Biochemist: What are the two sequences?

Structural biologist: The target is a FimD/PapC C-terminal domain-containing protein from an unclassified Pseudomonas: MPRRGAVVKASFAASRSEKALLNVRLKDGKQPPFGTPITNEKGASAGVVGQAGQVLLSVGEGKVYQMKWGEKAEQSCRIELDVSKALLVDGYRVADAVCK

The starting binder is an antibody Fv: VH: QVQLVQSGGEVKKPGASVKVSCKASGYTFTDYSISWVRQAPGQGLEWMGWIDSSDGKTNYEQKFQGRVTMTTDTSTGTAYMELRSLTSDDTAVYYCARLDLEFYNGKPTITMGVWGQGTTVTVSS VL: DIQLTQSPDSLAVSLGERATINCKSSQSLFDKYLGKNRLAWYQQKPGQPPKLLIYWASVLASGVPDRFSGSGSGTDFTLTISSLQAEDVAVYYCQQADDLSFTFGGGTKVDIK

This is the structural model for those sequences.
């Protein structure tokens, strides 16, 4: 097993300080659906839910990110994340997050 | 090779301050946070706090709030820990450690993977 | 604040025999979402800095011999050395990471009987 999430890390040429590596869960503790798109406050794509709720998130100045996997209200939620308070490790801002 | 090399041991009187250095090499200093841990003689490990090497933000353990200052010099790849108002209870070996990611089945966790050799600080009257 | 209590404080074990070290947490370290316990074990040999042995309670770090194993869940954890070797004389610490802070147990000293 590679020591670092090798697939995710091997694909980046840009500075990793602009990225957050999140373990995301829903309010009930379950993983968000694999492949769920994540958008920032401007509606732009910021990432996608990977395996086991792992998200590589492109971070900006805003704190709020939207996940949506259907048209019903219960098929969406929001993440509030201040990445400046997440631990910096191997170029990523690493944190756990709850999507509410 | 990834390495953390600390400054030499120091003898201080009560009320003084000490500043320990931790020189990093073999990796991109600004990609990692540095944690500081101390160990009094015959005692266990005590986490003191960490510093983000990219922007200098810190998180201190409550016990040390107000007495500790952690800084970095990104041009030399060096982290510093200064402890003020020393008492004999501050006699210890002080370690720096780099925070690392460990992955298992695609899930990361943070560990202290790389440690400096330790710096002995003795506070005696 | 999470507190970690290790037992025993010390033990002496004959070469080749089993050593068992316990760590108890004041709060559950099990993350139901991840399906893992947020507990690590470190080894500190005399005169050396600590070295990571085990993370997520049971996963061996790279280069760690398989005579080391970790078990337990929730609040009760065990580090086992199945056949003690001379180089295993050390103090062993459990450690948790939660809310951007770290806490170590008080340590368990392992000696050869």
């Amino acid at each position: 097993m590679p020591r670092r999430g090798a697939v995710v890390k091997a694909s980046f040429a840009a500075s990793r300080s602009e990225k957050a590596l999140l373990n995301v869960r829903l309010k009930d503790g379950k993983q968000p659906p694999f492949g769920t798109p994540i958008t920032n406050e401007k509606g732009a794509s910021a990432g996608v839910v990977g395996q086991a709720g792992q998200v590589l998130l492109s971070v900006g100045e805003g704190k709020v990110y939207q996940m949506k996997w259907g048209e019903k209200a219960e098929q969406s939620c929001r993440i509030e994340l201040d990445v400046s308070k997440a631990l910096l490790v191997d170029g990523y801002r690493v944190a756990d997050a709850v999507c509410k | 090779q990834v390495q953390l090399v600390q400054s030499g041991g120091e003898v201080k009187k009560p009320g003084a301050s000490v500043k320990v250095s931790c020189k990093a090499s073999g990796y991109t200093f600004t990609d990692y946070s540095i944690s500081w841990v101390r160990q009094a003689p015959g005692q266990g490990l005590e986490w003191m706090g960490w510093i983000d090497s990219s922007d200098g933000k810190t998180n201190y353990e409550q016990k040390f709030q107000g007495r500790v200052t952690m800084t970095t010099d990104t041009s030399t790849g060096t982290a510093y820990m200064e402890l003020r108002s020393l008492t004999s209870d501050d006699t210890a070996v002080y370690y720096c450690a780099r925070l690392d990611l460990e992955f298992y089945n695609g899930k990361p966790t943070i560990t202290m993977g790389v440690w400096g050799q330790g710096t002995t600080v003795t506070v005696s009257s | 604040d999470i507190q970690l209590t290790q037992s025993p404080d010390s033990l002496a074990v004959s070469l080749g025999e089993r050593a068992t070290i316990n760590c108890k947490s004041s709060q559950s370290l099990f993350d139901k979402y991840l399906g893992k316990n947020r507990l690590a074990w470190y080894q500190q040999k005399p005169g050396q800095p600590p070295k990571l042995l085990i993370y997520w309670a049971s996963v061996l770090a790279s280069g760690v011999p398989d005579r080391f194993s970790g078990s337990g869940s929730g609040t009760d954890f065990t580090l086992t050395i199945s056949s003690l070797q001379a180089e295993d004389v050390a103090v062993y610490y459990c450690q948790q990471a939660d809310d951007l802070s770290f806490t170590f147990g008080g340590g368990t000293k392992v000696d050869i009987k």

Biochemist: And the site?

Structural biologist: Numbering runs sequentially along each chain; H: and L: mark the heavy and light chains, and unprefixed residues belong to the target. CDR-H1 hydrogen-bonds to the backbone of L88, D90 and G91, while CDR-H2 forms salt bridges with R93. CDR-H3 covers the hydrophobic strand residues L21, L87, V89 and V94, and CDR-L1 lies by N23, R25 and D96. Every structure and change in binding here is computed, and none is measured.

Biochemist: What does H:S54H/H:L101Y do?

Structural biologist: It is predicted to diminish binding sharply. H:S54 hydrogen-bonds to R93 in the starting design, and H:L101 rests against V89 and V94. Larger rings may crowd either spot, but the variant cannot be placed reliably, so the cause is uncertain.

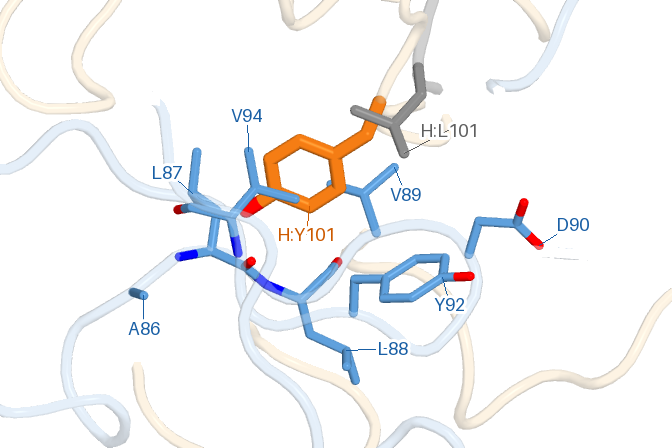
H:L101Y overlaid on the earlier pose near V89 and V94, with the old side chain gray, the new one orange and target residues blue. Only one of the repeated predictions is pictured each time, with dashes for its possible hydrogen bonds; the description keeps to bonds found in a majority of the models.

Biochemist: And H:F103E/L:Y33R?

Structural biologist: Predicted binding is greatly reduced. H:F103 lies against R4, G5 and L21, and L:Y33 against R25 and G29. Both aromatics become charged, and a glutamate beside hydrophobic L21 could be costly, though no dependable structure emerges to show it.

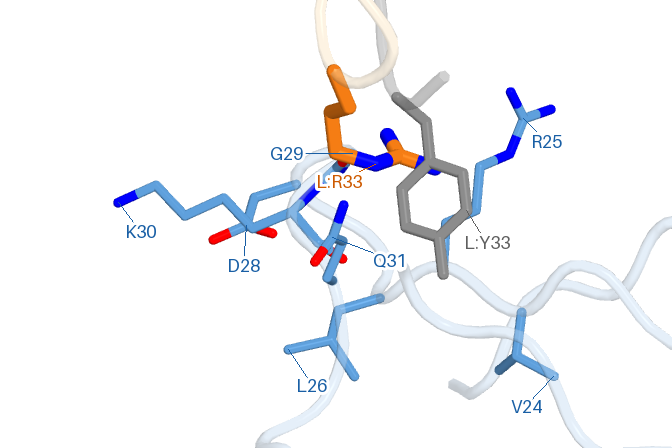
L:Y33R overlaid on the earlier pose near R25 and G29.

Biochemist: What about H:D52N/H:E102A?

Structural biologist: This pair is predicted to diminish binding severely, again leaving the pose uncertain. H:E102 has no lasting target contact, whereas H:D52 touches L88 and forms a salt bridge with R93. Asparagine lacks the charge for that bridge, making it the likelier cause.

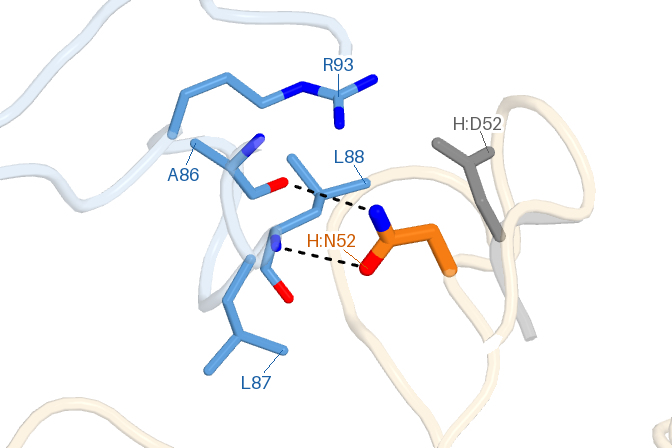
H:D52N with L88 and R93.

Biochemist: How does H:N105D/L:Y33D fare?

Structural biologist: Predicted binding is much reduced, and the starting design remains the incumbent. H:N105 makes no steady contact, while L:Y33D removes the ring beside R25. Aspartate might seem a natural partner for arginine, but the model offers no trustworthy arrangement.

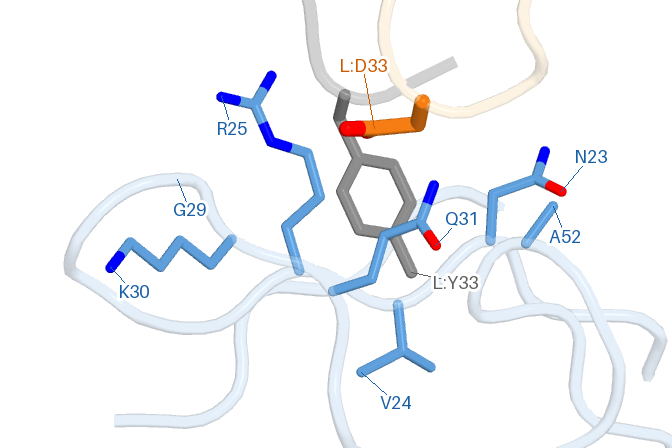
L:Y33D with R25 and G29.

Biochemist: What happens with H:D100T/H:P108F?

Structural biologist: It is predicted to boost binding and becomes the incumbent. In CDR-H3, H:100 only grazes V89 with either residue. The proline at H:108 touches L21 and N23; phenylalanine keeps those and extends to L22, Q54 and V94. Broader coverage of this partly hydrophobic surface is a plausible reason, although neither replacement is tested alone.

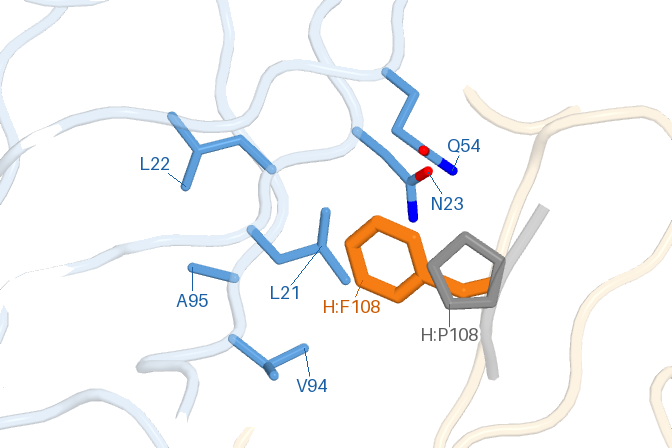
H:P108F with L21, N23, Q54 and V94.

Biochemist: And H:S54N/L:L100N?

Structural biologist: Predicted binding is essentially unchanged, so the incumbent stays. H:N54 gives up the serine's hydrogen bond to R93 and only brushes R16, L88 and R93, suggesting that bond is dispensable. In CDR-L3, L:100 skims K85 before and after.

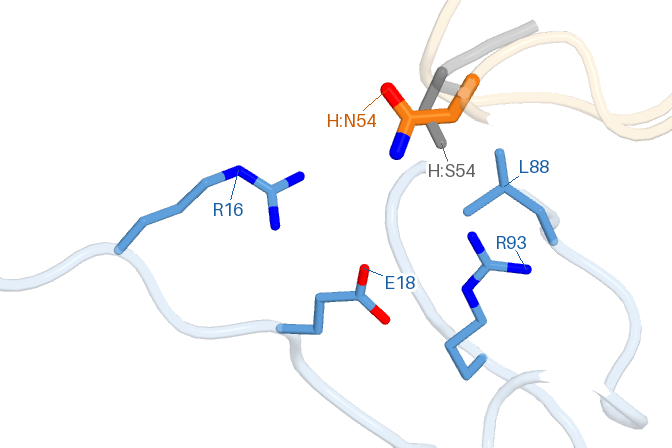
H:S54N with R16, L88 and R93.

Biochemist: What of H:I110L/L:L34Q?

Structural biologist: Predicted binding is reduced, and the pair is dropped. H:L110 keeps the isoleucine's contacts with V89 and V94 and adds L87. L:34 goes from grazing N23 to touching D96 and hydrogen-bonding to the A97 backbone. These added contacts do not explain the decline.

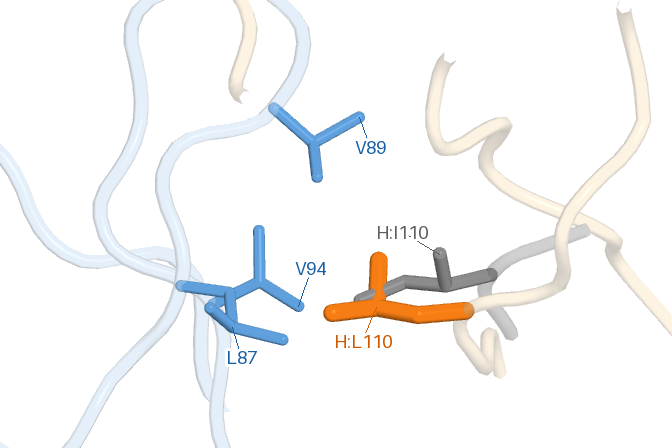
H:I110L with L87, V89 and V94.

Biochemist: What does H:S33T/H:K57R/H:F103Q give?

Structural biologist: Predicted binding is greatly improved, making this the incumbent. H:T33 preserves the hydrogen bonds to the L88 backbone. Where lysine hardly reaches S84, H:R57 lies against it and bonds to its backbone, despite the like charge of R93 nearby. H:Q103 leaves L21 and just brushes Q54, while L:L100 settles against K85 and L87. Arginine's ability to donate hydrogen bonds to that loop may help, but the credit belongs to the set.

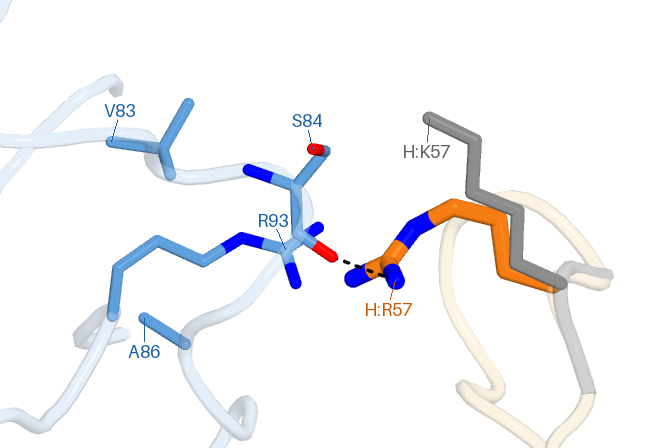
H:K57R with S84, A86 and R93, the old binder overlaid on the new pose.

Biochemist: How about H:L99M/H:F108Y/L:Y33H?

Structural biologist: That variant is predicted to diminish binding heavily and is discarded. H:L99 nestles against L87 and V89, whereas methionine only skims V89. H:Y108 gains a hydrogen bond to Q54 but loses close contact with L22, N23 and V94. L:H33 still touches R25 and V98 and adds a backbone bond to R25. I infer that the new polar bonds cannot repay the lost hydrophobic packing.

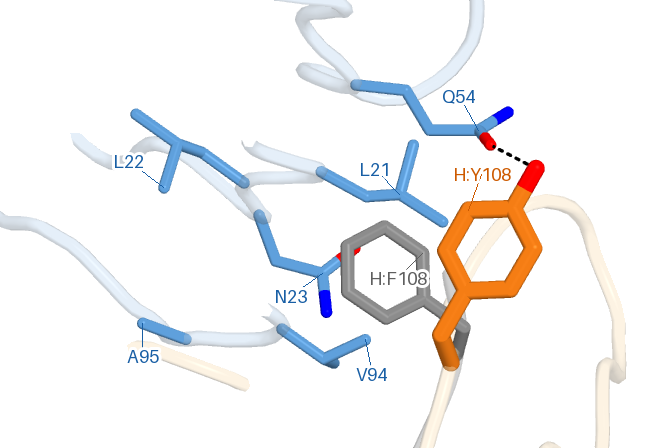
H:F108Y with L21, Q54 and V94.

Biochemist: And H:S54Y/H:G56F/L:Y33W?

Structural biologist: Predicted binding is about the same, so the incumbent holds. H:Y54 reaches out to hydrogen-bond with S15 and the A13 backbone, and H:56 stays clear of the target. L:W33 adds K27 and G29 to its R25 and V98 contacts. Extra surface at these edges apparently brings little.

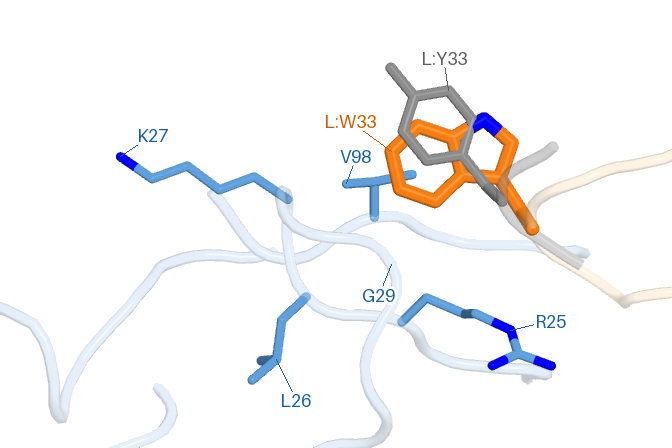
L:Y33W with R25, K27, G29 and V98.

Biochemist: What comes of H:D55W/H:F108M/L:Y33D?

Structural biologist: Predicted binding is reduced, and none is kept. H:W55 touches E18, V83 and R93 but forfeits the aspartate's salt bridge to R93. H:M108 retains the ring's contacts except Q54, and L:D33 loses V98 and scarcely meets R25. The missing bridge and the short acid at L:33 are both plausible causes.

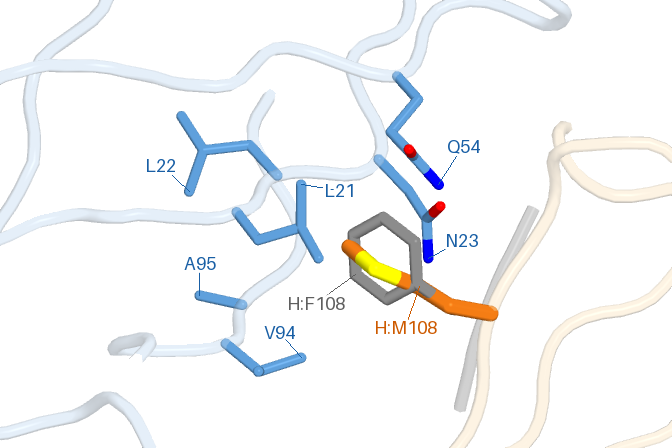
H:F108M with L21, N23, Q54 and V94.

Biochemist: What about H:K107I/L:A97R?

Structural biologist: Predicted binding is improved, and this becomes the incumbent. H:107 trades a hydrogen bond to the A52 backbone for nonpolar contact with that residue. L:R97 reaches L87, where alanine has no steady contact, and H:R57 gains a bond to the A86 backbone. Better coverage of A52 and L87 may contribute, though the replacements cannot be separated.

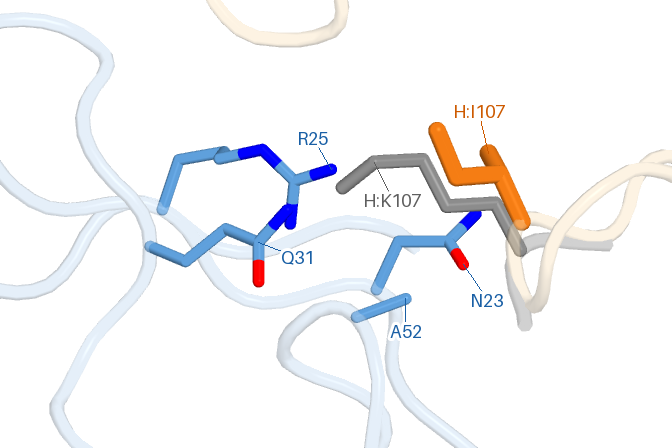
H:K107I with N23, R25 and A52.

Biochemist: And H:I107V/L:L100Y?

Structural biologist: Predicted binding hardly moves, so the incumbent stays. H:V107 keeps A52 and adds Q51. L:Y100 merely grazes K85, and both it and L:R97 lose L87. Either those contacts matter little, or the changes offset each other.

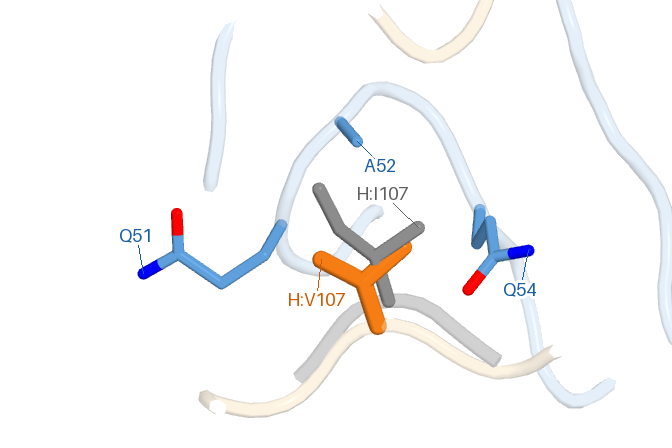
H:I107V with Q51 and A52, the old binder overlaid on the new pose.

Biochemist: How does H:D52E/H:L101I/L:Y33R do?

Structural biologist: It leaves predicted binding much as it is and is not adopted. H:E52 preserves the R93 salt bridge, consistent with charge mattering more than length. H:101 shifts from L21 to V89 and V94. L:R33 keeps the tyrosine's contacts with R25 and V98, so its earlier poor showing may reflect H:F103E or the different background.

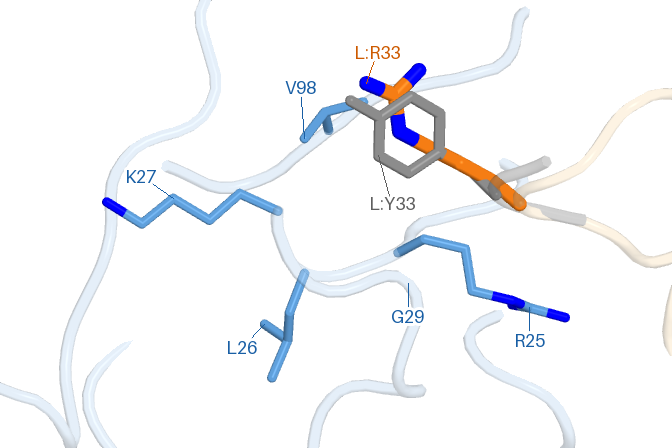
L:Y33R with R25 and V98.

Biochemist: What about H:S54P/L:Y33K?

Structural biologist: Predicted binding is effectively unchanged, and the incumbent remains. H:P54 sits closer against L88 than serine does. L:K33 stays beside R25 and forms a salt bridge with D96, but it loses V98, and L:L34 loses N23. Gains and losses may cancel.

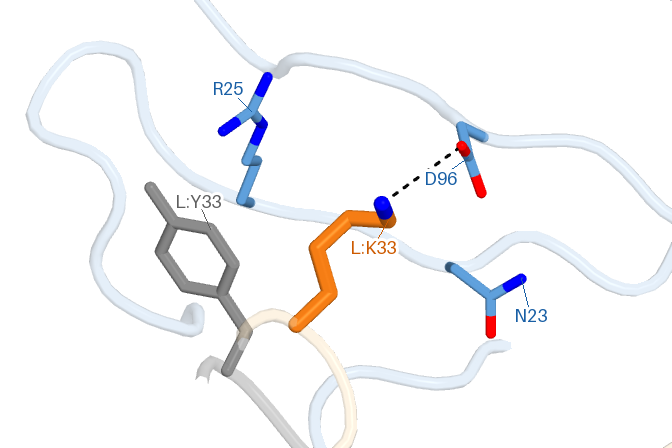
L:Y33K with R25 and D96, the old binder overlaid on the new pose.

Biochemist: And H:F108L/L:L100F?

Structural biologist: Predicted binding stays level, so neither is kept. H:L108 still covers L21 and swaps packing against Q54 for a backbone hydrogen bond, suggesting that a ring is not essential there. L:F100 keeps K85, though it and L:R97 lose L87.

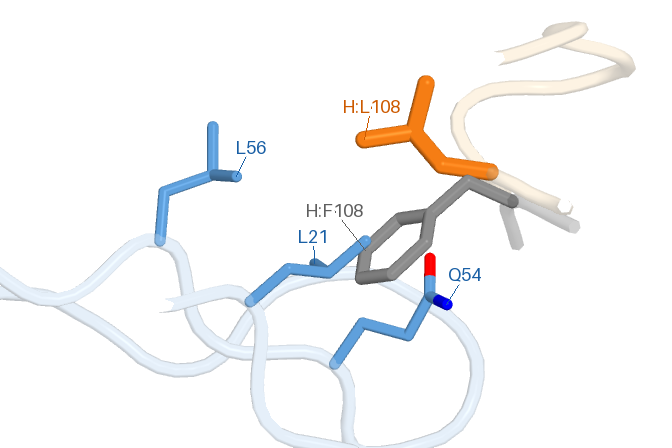
H:F108L with L21 and Q54, the old binder overlaid on the new pose.

Biochemist: What does H:T33Q/H:S54G/L:R38H do?

Structural biologist: There is no clear change in predicted binding, and the incumbent stands. H:Q33 keeps the bonds to the L88 backbone and now lies against L87 and L88, while H:R57 loses its A86 bond. H:54 and L:38 remain marginal, by L88 and D96. Backbone pairing needs no particular side chain, which may explain the tolerance at H:33.

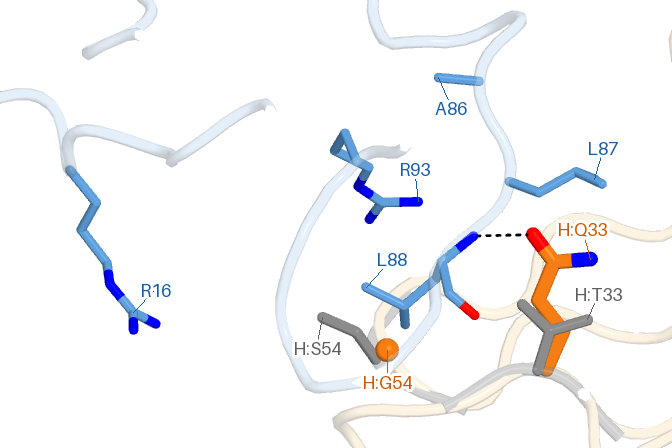
H:T33Q and H:S54G with L87, L88 and R93.

Biochemist: And H:W50D/H:S54A?

Structural biologist: Predicted binding is roughly unchanged, and the pair is left out. H:A54, like serine, only brushes L88 and R93. H:D50 gives up most of the tryptophan's contact with L87, and L:L100 loses L87 too. The contacts do not explain why this costs so little.

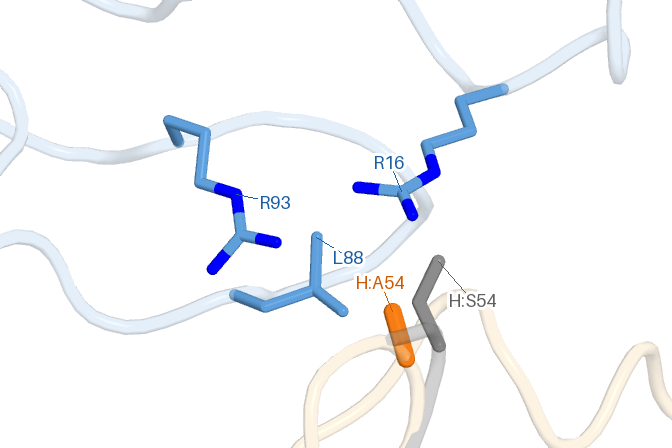
H:S54A with R16, L88 and R93.

Biochemist: Which design is best overall?

Structural biologist: The incumbent carrying H:S33T/H:K57R/H:D100T/H:F103Q/H:K107I/H:P108F/L:A97R. Its predicted binding is greatly improved over the start, and its interface is modelled with confidence: VH: QVQLVQSGGEVKKPGASVKVSCKASGYTFTDYTISWVRQAPGQGLEWMGWIDSSDGRTNYEQKFQGRVTMTTDTSTGTAYMELRSLTSDDTAVYYCARLTLEQYNGIFTITMGVWGQGTTVTVSS VL: DIQLTQSPDSLAVSLGERATINCKSSQSLFDKYLGKNRLAWYQQKPGQPPKLLIYWASVLASGVPDRFSGSGSGTDFTLTISSLQAEDVAVYYCQQRDDLSFTFGGGTKVDIK

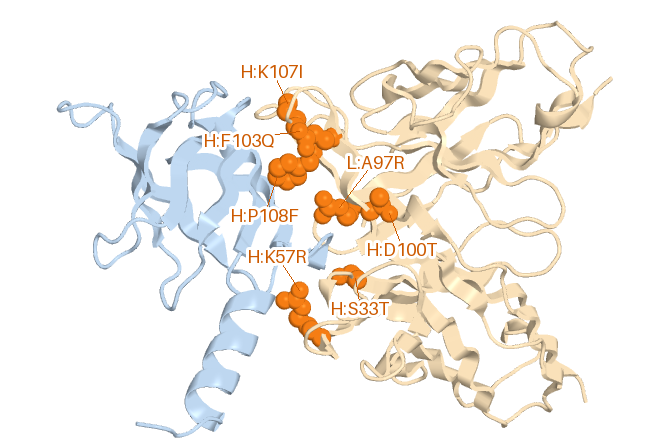
The final complex, with the target pale blue, the binder pale orange and side chains that differ from the start as orange spheres.

Biochemist: So what does this target want from a binder?

Structural biologist: The predictions favor pairing H:31 to H:33 with the backbone of L88, D90 and G91, keeping acids at H:52 and H:55 facing R93, and placing arginine at H:57 by the S84 and A86 backbone. They favor nonpolar CDR-H3 side chains: leucine at H:99 and isoleucine at H:110 over L87 and V89, leucine or isoleucine at H:101, phenylalanine or leucine at H:108 over L21, and isoleucine or valine at H:107 against A52. Glutamine at H:103 and arginine at L:97 accompany predicted gains, while H:54 and L:100 accept varied residues.

They disfavor variants that remove an acid facing R93, shorten L:33 to aspartate, put tyrosine at H:101 or glutamate at H:103, or trade central hydrophobic packing for polar bonds. Since every replacement comes with others, these preferences for individual positions remain inferences.